# Shaping a minibinder against a DUF7768 domain-containing protein

The target, a DUF7768 domain-containing protein from Eubacteriales: MEHELVFWLEVSFQNGPPRIEAVQARDKLDAHRAVAQKYGAQYAGSGILGNTPQSKLIYIASPYAGDIAGNTQFAIQCCQFAIQRGYTPVASHLIYPQILDDTIPEQRELGLTLGYHLLAACSEMWVCGERISDGMAKEIHHAERLGINIRYIRKIEES

The starting 93-residue minibinder: GKEEIIKRLVKYLSEIKNNPIGKKIFADDLDEARKRFIAEGELEDDPNEPSAEEVVELESEELKKVFAKYSDLQLLVLMGAAIDALFSARKAQ

Predicted starting complex, target first:
Amino acid sequence: MEHELVFWLEVSFQNGPPRIEAVQARDKLDAHRAVAQKYGAQYAGSGILGNTPQSKLIYIASPYAGDIAGNTQFAIQCCQFAIQRGYTPVASHLIYPQILDDTIPEQRELGLTLGYHLLAACSEMWVCGERISDGMAKEIHHAERLGINIRYIRKIEES
Amino acid sequence: GKEEIIKRLVKYLSEIKNNPIGKKIFADDLDEARKRFIAEGELEDDPNEPSAEEVVELESEELKKVFAKYSDLQLLVLMGAAIDALFSARKAQ
């Protein structure tokens, strides 16, 4: 097991505003090297803002439609379960129904598309619960096309 | 170019010259960076090279001589370390 960290750097450039970068590295010198190599001549230095242990992004696939309140609470429990095990969960239906109006078909489809962009950034998908809804089936199919590892988690312990 | 990278690096070191925290941080990082550059075959192990602790005490003209033998990428790594040392020193104060 490598003892890699995620470093947050404020990267300065010859021209333009600084940018915050998250870099996986063993230590700060390797983090500086990574951004120096990435940006080449535009690189004007970097400062370490902090670091955390490496944590994998996990896409949470769980029910939404139907009992929305109950399904939302279940999704929260799935995220808590992932956090307790050192993962960084992403649950799109905890995010986009609060931002988009899913009664408008175009906005519902946009929310699904944005969720697929998030899935593409994740290391794994966790299919949570005992049933697979139509929405979950679409997410699983998309994960299979992307080659993302899928883990089935039938029961989530309540905290 | 390389000359500009060195000028900036020297400027950052002059800014931390009176800060023991910044000097310690950069000296430790320089020492570690040199070991890696040597292990990678990117820098010759020169016993006449000033120690990292000596480097942080050098004046601008002497610093330019020390850094002239480093590659552009090595100098950029050291610039990151110097900015980080300055940032950390200011935060600790």
């Amino acid at each position: 097991m490598e003892h890699e960290l995620v470093f947050w750097l404020e990267v300065s450039f010859q021209n333009g505003p600084p940018r915050i970068e998250a870099v996986q590295a063993r230590d700060k010198l390797d983090a500086h090297r990574a951004v120096a190599q990435k940006y080449g001549a535009q690189y004007a230095g970097s400062g370490i803002l902090g670091n955390t242990p490496q944590s994998k992004l996990i896409y949470i696939a769980s029910p939404y439609a139907g009992d929305i309140a109950g399904n939302t609470q279940f999704a929260i429990q799935c995220c808590q379960f992932a956090i307790q095990r050192g993962y960084t969960p992403v649950a799109s239906h905890l995010i986009y129904p609060q931002i988009l109006d899913d009664t408008i078909p175009e906005q519902r489809e946009l929310g699904l598309t944005l969720g697929y962009h998030l899935l593409a950034a994740c290391s794994e998908m966790w299919v949570c619960g005992e049933r697979i809804s139509d929405g979950m089936a679409k997410e699983i199919h998309h994960a299979e096309r992307l080659g993302i590892n899928i883990r089935y988690i039938r029961k989530i312990e309540e905290s | 170019g390389k000359e500009e990278i060195i000028k900036r690096l020297v400027k950052y070191l002059s800014e931390i010259k009176n800060n023991p925290i910044g000097k310690k941080i950069f000296a430790d990082d320089l020492d570690e960076a040199r070991k890696r550059f040597i292990a990678e075959g990117e820098l010759e192990d020169d016993p006449n090279e000033p120690s990292a602790e000596e480097v942080v005490e050098l004046e601008s003209e002497e610093l330019k001589k020390v850094f002239a033998k480093y590659s552009d990428l090595q100098l950029l790594v050291l610039m990151g370390a110097a900015i980080d040392a300055l940032f950390s020193a200011r935060k600790a104060q």

The site has two parts. Binder helix 2 meets a charged patch formed by target Asp27, Lys28, Asp30 and Arg33. Binder helix 5 lies across the target helix bearing His32 and along the target strand from Ala44 to Leu49.

All structures and effects on binding are computed rather than measured. Below, residues belong to the binder unless marked as the target's.

## Helix 5 and the target helix

Q: Ala81 only grazes target Leu29 and His32. Does A81L compromise recognition of the target?

A: No, predicted recognition improves greatly, and A81L is kept. Leu81 rests against target His32, probably filling space that alanine leaves empty.

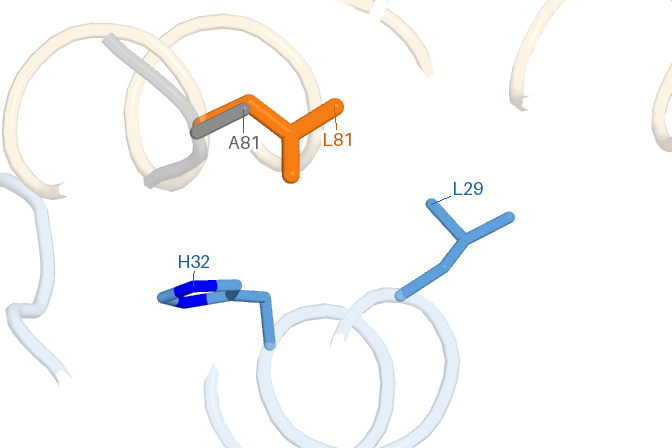
A81L beside target Leu29 and His32, with the old side chain gray, the new one orange and target residues blue. Only one of the repeated predictions is pictured each time, with dashes for its possible hydrogen bonds; the discussion ignores those that don't recur across predictions.

Q: Asp29 forms a salt bridge with target Lys28, while Gly80 and Lys91 brush the target strand, Gly80 also skimming target His32. Does the D29W, G80N, K91F variant bind more tightly than the running best?

A: No; predicted binding is far weaker, and no reliable pose emerges. A lost charge pair or crowding at position 80 could be responsible, but the changes cannot be separated.

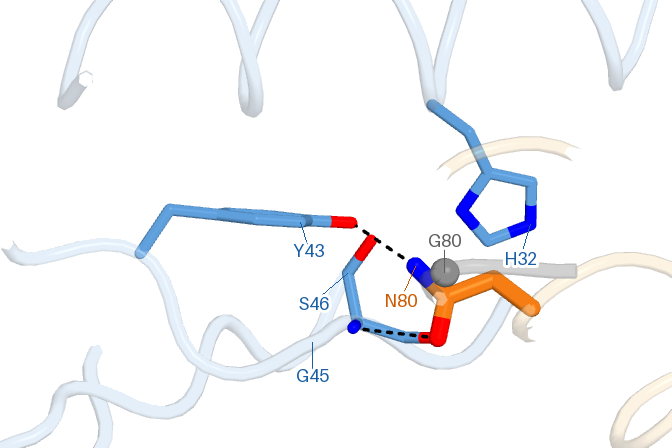
G80N among target His32, Tyr43, Gly45 and Ser46.

Q: Leu73 sits against target Ala36 and Gln37. Does the L73W variant bind less well than the running best?

A: Yes, it is predicted to bind far less well. The binder cannot be placed with confidence, which suggests that tryptophan is too bulky here.

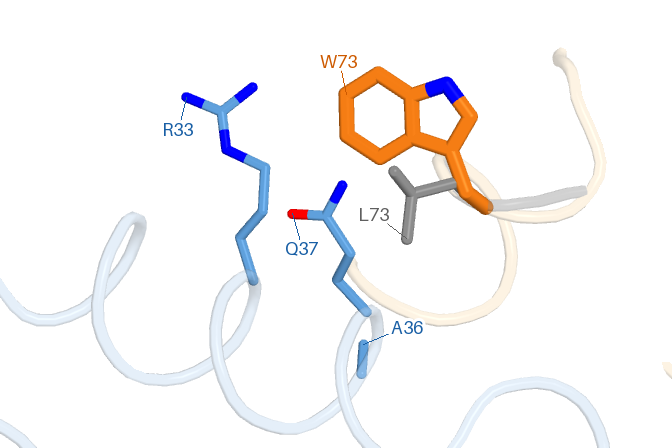
L73W, laid onto the earlier design's pose, near target Arg33, Ala36 and Gln37.

## Along the target strand

Q: Met79 lies against target Tyr43 and Ala44, and Ser88 has no stable partner. How would M79I with S88Q change engagement with the target?

A: The pair strengthens modelled engagement and is carried forward. Ile79 makes only light contact, but Gln88 hydrogen-bonds to the backbone of target Ile48, plausibly thanks to its longer reach. Asp84 trades its salt bridge with target Lys28 for a hydrogen bond to target His32, and Arg8 shifts its hydrogen bond from target Gln14 to the target Tyr43 backbone.

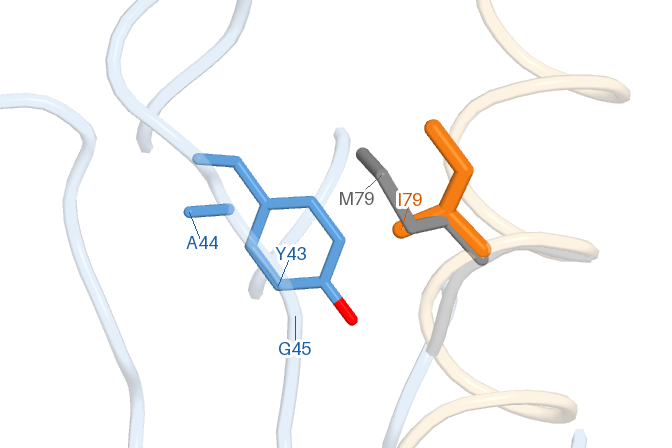
M79I beside target Tyr43, Ala44 and Gly45.

Q: Phe37 grazes target Arg33, Glu40 pairs with that arginine, and Phe87 covers target Gly47 and Leu49. How does the F37K, E40D, F87N variant fare against the running best?

A: It is predicted to fare worse. Lys37 and Asp40 hold no lasting contact, and Asn87 hardly reaches target Gly47. Both the lost salt bridge and the lost aromatic cover may contribute.

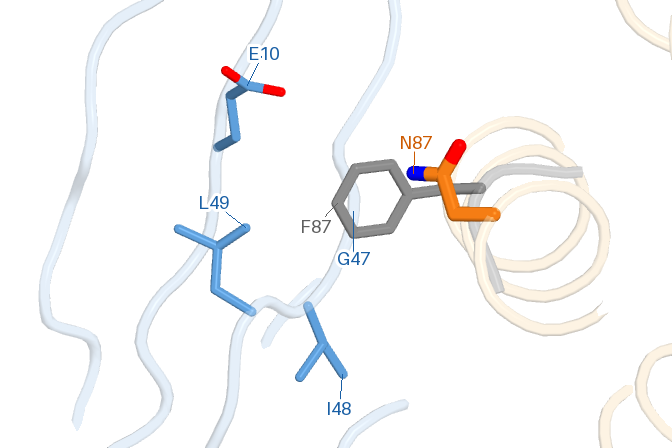
F87N near target Glu10, Gly47, Ile48 and Leu49.

Q: Gln88 bonds to the backbone of target Ile48. Imagine a binder differing from the running best only by Q88L. How would its affinity compare?

A: Predicted affinity is lower. Leucine's side chain cannot hydrogen-bond and finds no steady contact, supporting a role for the glutamine amide in the earlier gain.

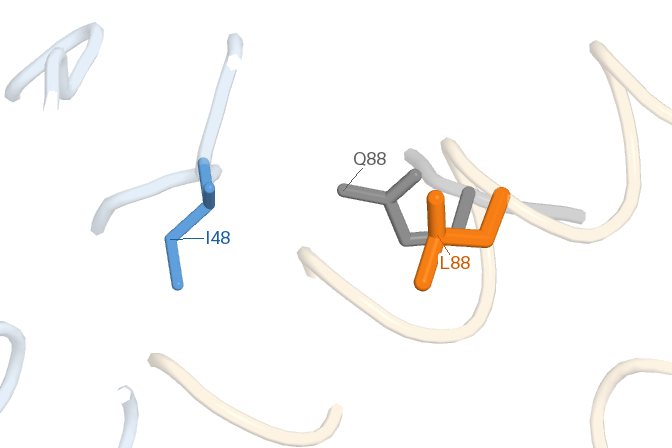
Q88L beside target Ile48.

## Around target His32 and Lys28

Q: Asp84 nestles against target His32, Gly47 and Ile48, hydrogen-bonding to the histidine and the isoleucine backbone. Does D84E compromise recognition?

A: Yes, predicted recognition suffers. Glu84 keeps the histidine bond, but both it and Gln88 lose their bonds to the target Ile48 backbone. The extra methylene seems to disturb a close fit.

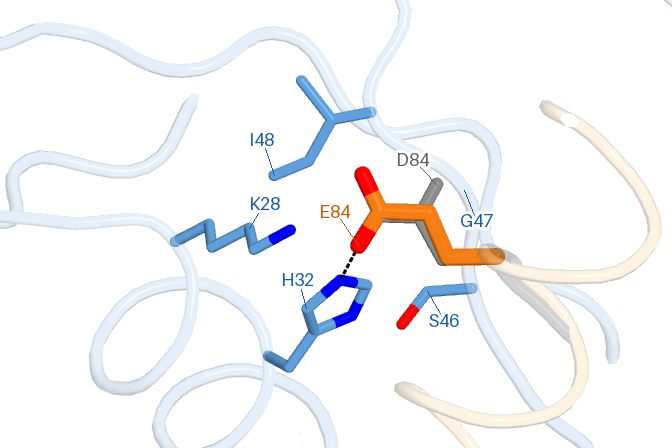
D84E among target Lys28, His32, Gly47 and Ile48.

Q: Asp29 pairs with target Lys28. Does the D29E variant bind more tightly than the running best?

A: No; computed binding is far weaker. The salt bridge survives, but Ala33 leaves target Leu29, Leu76 leaves target Gly40, and Asp84 loses its bond to target His32. Accommodating the longer acid may nudge the binder out of position.

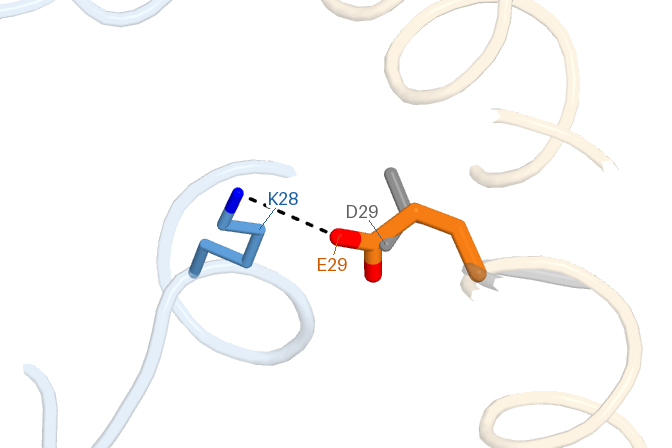
D29E beside target Lys28.

Q: Tyr12, on helix 1, brushes target Ala44; Leu76 rests on target Gly40 and Tyr43; Asp84 links target His32 and Ile48. Does the Y12I, L76I, D84T variant bind less well than the running best?

A: Yes, far less well in the prediction. Ile12 has no stable contact, Ile76 loses target Gly40, and Thr84 keeps both hydrogen bonds but loses target Gly47. These three beta-branched residues may suit their helices and the packing poorly, though none is tested alone.

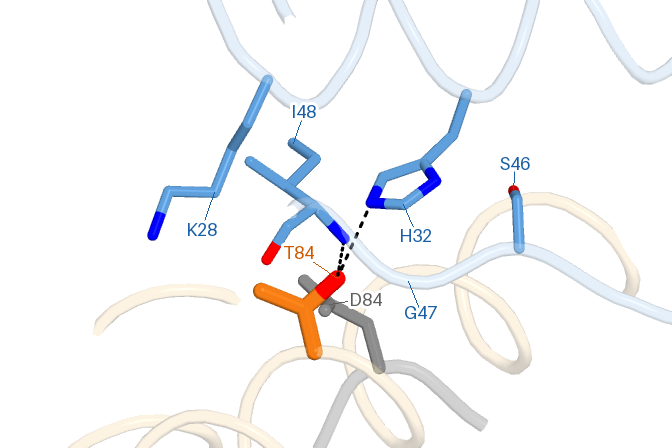
D84T among target Lys28, His32, Gly47 and Ile48.

## The charged patch and the strand's end

Q: Val77 leans on target Arg33, and Ile83 on target Gly45. How would V77E with I83N change engagement?

A: Modelled engagement is about the same, so the running best stays. Glu77 forms a salt bridge with target Arg33, and Asn83 bonds to the target Ser46 backbone. The cost of burying polar groups, plus packing lost at target Leu29 and Ala36, may cancel these gains.

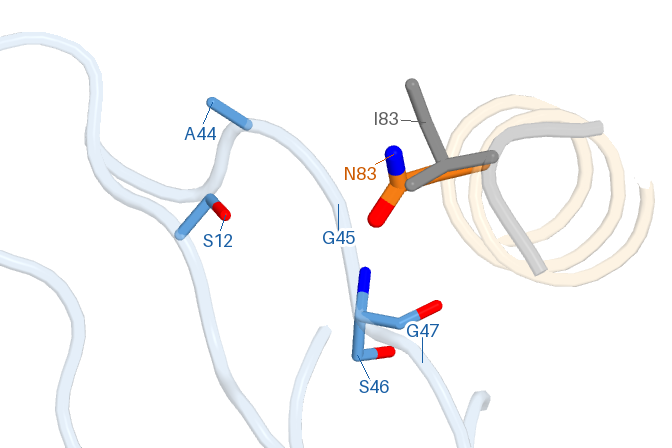
I83N near target Ser12, Gly45 and Ser46.

Q: Phe37 skims target Arg33, and Phe87 covers target Gly47 and Leu49. How does the F37L, F87R variant fare against the running best?

A: It fares worse in the model. Leu37 still skims the arginine. Arg87 gains a salt bridge with target Glu10 but gives up target Leu49, and Gln88 loses its backbone bond. The new charge pair apparently cannot repay those losses.

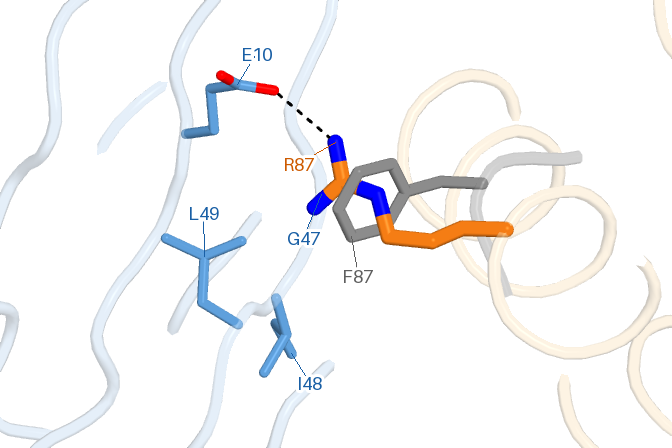
F87R near target Glu10, Gly47 and Leu49.

Q: Arg36 bridges target Asp27 and Asp30 and lies on target Leu29, despite nearby target Arg26 and Arg33. Phe87 covers the strand's end. Imagine the running best with only R36S and F87Y added. How would its affinity compare?

A: Predicted affinity is far lower. Tyr87 keeps the ring's contacts, whereas Ser36 offers just a hydrogen bond to target Arg33, and Asp84 loses its bond to target His32. Removing the arginine's salt bridges is the likelier cause, although the tyrosine may contribute.

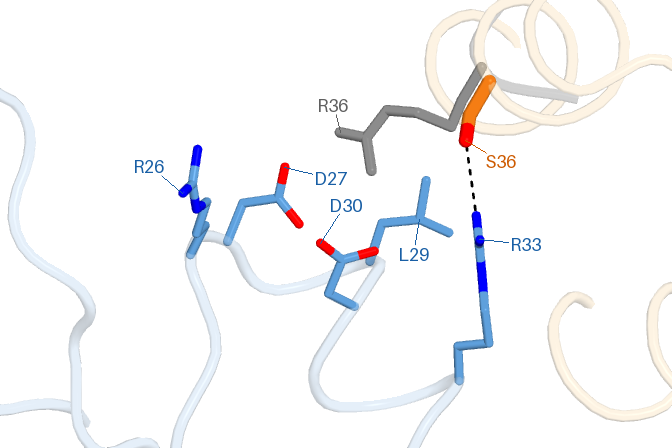
R36S among target Arg26, Asp27, Leu29, Asp30 and Arg33.

Q: Asp29 pairs with target Lys28, and Asp84 bonds to target His32 and Ile48. Does the D29H, D84E variant bind more tightly than the running best?

A: No; binding is expected to be far weaker. His29 finds no steady partner, and Glu84 holds target Ile48 but releases target His32. D84E is already unfavorable alone, and the missing salt bridge probably adds to the cost.

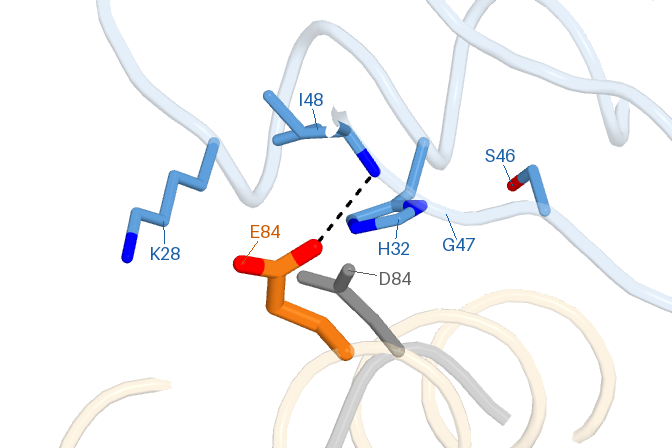
D84E near target Lys28, His32, Ser46 and Ile48.

## Across strand and helix

Q: Ile79 lightly touches target Ala44 and Gly45, while Phe87 lies over target Gly47 and Leu49. Does the I79F, F87D variant bind more tightly than the running best?

A: No; modelled binding is much weaker. Phe79 sits more closely on the strand, but Asp87 makes no lasting contact and Gln88 loses its backbone bond. An acid probably suits the nonpolar patch poorly, especially near target Glu10, though I79F may share the blame.

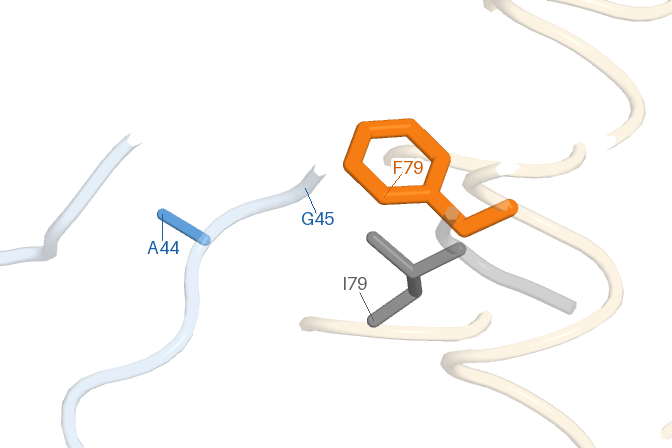
I79F beside target Ala44 and Gly45.

Q: Phe37 grazes target Arg33, Ile83 rests on target Gly45, and Asp84 bonds to target His32 and Ile48. Does the F37M, I83Y, D84N variant bind less well than the running best?

A: No, it is predicted to bind better, and all three changes are kept. Met37 has no stable contact, while Tyr83 spreads over target Ser12, Gly45, Ser46 and Gly47. Asn84 retains its packing and the bond to the target Ile48 backbone, though not the histidine bond. Tyr12 gains a bond to the target Ala44 backbone. A broad ring on a flat, glycine-rich strand could explain the gain, but no step isolates it.

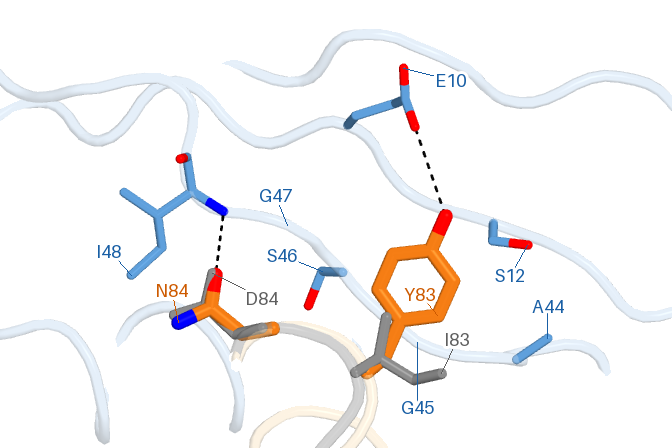
D84N and I83Y near target Ser12, Gly45, Ser46, Gly47 and Ile48.

Q: Asp29 and Glu40 pair with target Lys28 and Arg33, respectively, and Ala33 sits on target Leu29. How would D29K, A33L and E40D change engagement?

A: They sharply weaken predicted engagement, leaving no trustworthy pose. Lysine facing lysine, extra bulk at position 33 and a shortened acid could each unsettle helix 2.

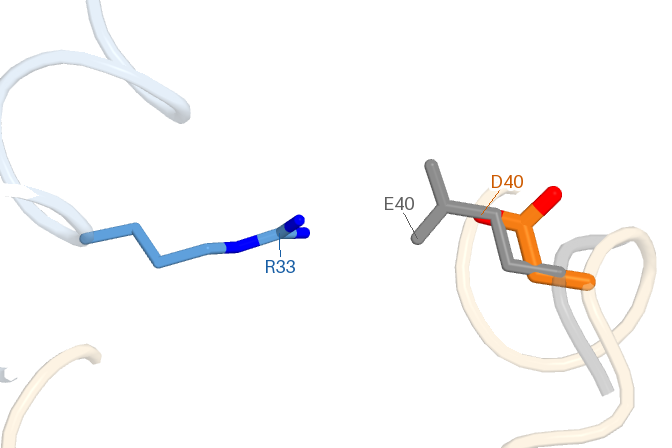
E40D, laid onto the earlier design's pose, beside target Arg33.

Q: Tyr12 bonds to the target Ala44 backbone, while Ile79 and Gly80 skim target Tyr43 and the strand. How does the Y12I, I79F, G80M variant fare against the running best?

A: It is predicted to fare far worse. Phe79 meets target Ala44, and Met80 presses on target His32, Arg33 and Tyr43, but positions 8 and 12 lose their bonds to the target backbone. Added bulk may wedge the surfaces apart, though the changes are not separated.

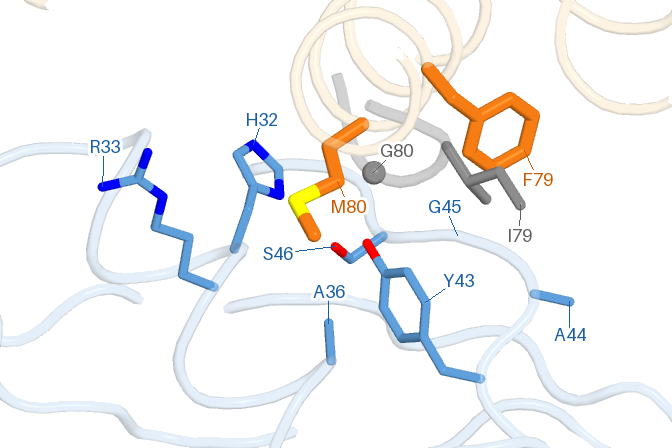
G80M and I79F among target His32, Arg33, Tyr43 and Ala44.

## The whole interface

The best design carries F37M, M79I, A81L, I83Y, D84N and S88Q. It is predicted to bind far better than the start, with a confidently modelled interface.

Its sequence: GKEEIIKRLVKYLSEIKNNPIGKKIFADDLDEARKRMIAEGELEDDPNEPSAEEVVELESEELKKVFAKYSDLQLLVLIGLAYNALFQARKAQ

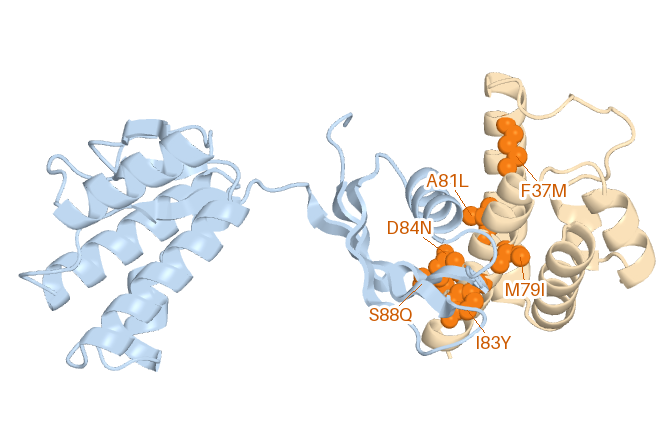
The final complex, with the target pale blue, the binder pale orange and side chains that differ from the start as orange spheres.

On helix 5, the predictions favor leucine at 81 against target His32, phenylalanine at 87 over target Gly47 and Leu49, and hydrogen bonds to the target Ile48 backbone from Gln88 and a short Asn or Asp at 84. Tyr83 across the strand is favored as part of a combined change. Leu73, Leu76 and Val77 supply further nonpolar packing, while Arg8 and Tyr12 reach the target backbone from helix 1.

On helix 2, they favor matching both charge and length: Asp29 for target Lys28, Arg36 for target Asp27 and Asp30, and Glu40 for target Arg33.

They disfavor tryptophan at 73, longer acids at 29 or 84, and leucine at 88. Combined changes also argue against enlarging Gly80 or putting polar or charged residues at 87. An added contact seems to help only when the surrounding fit survives.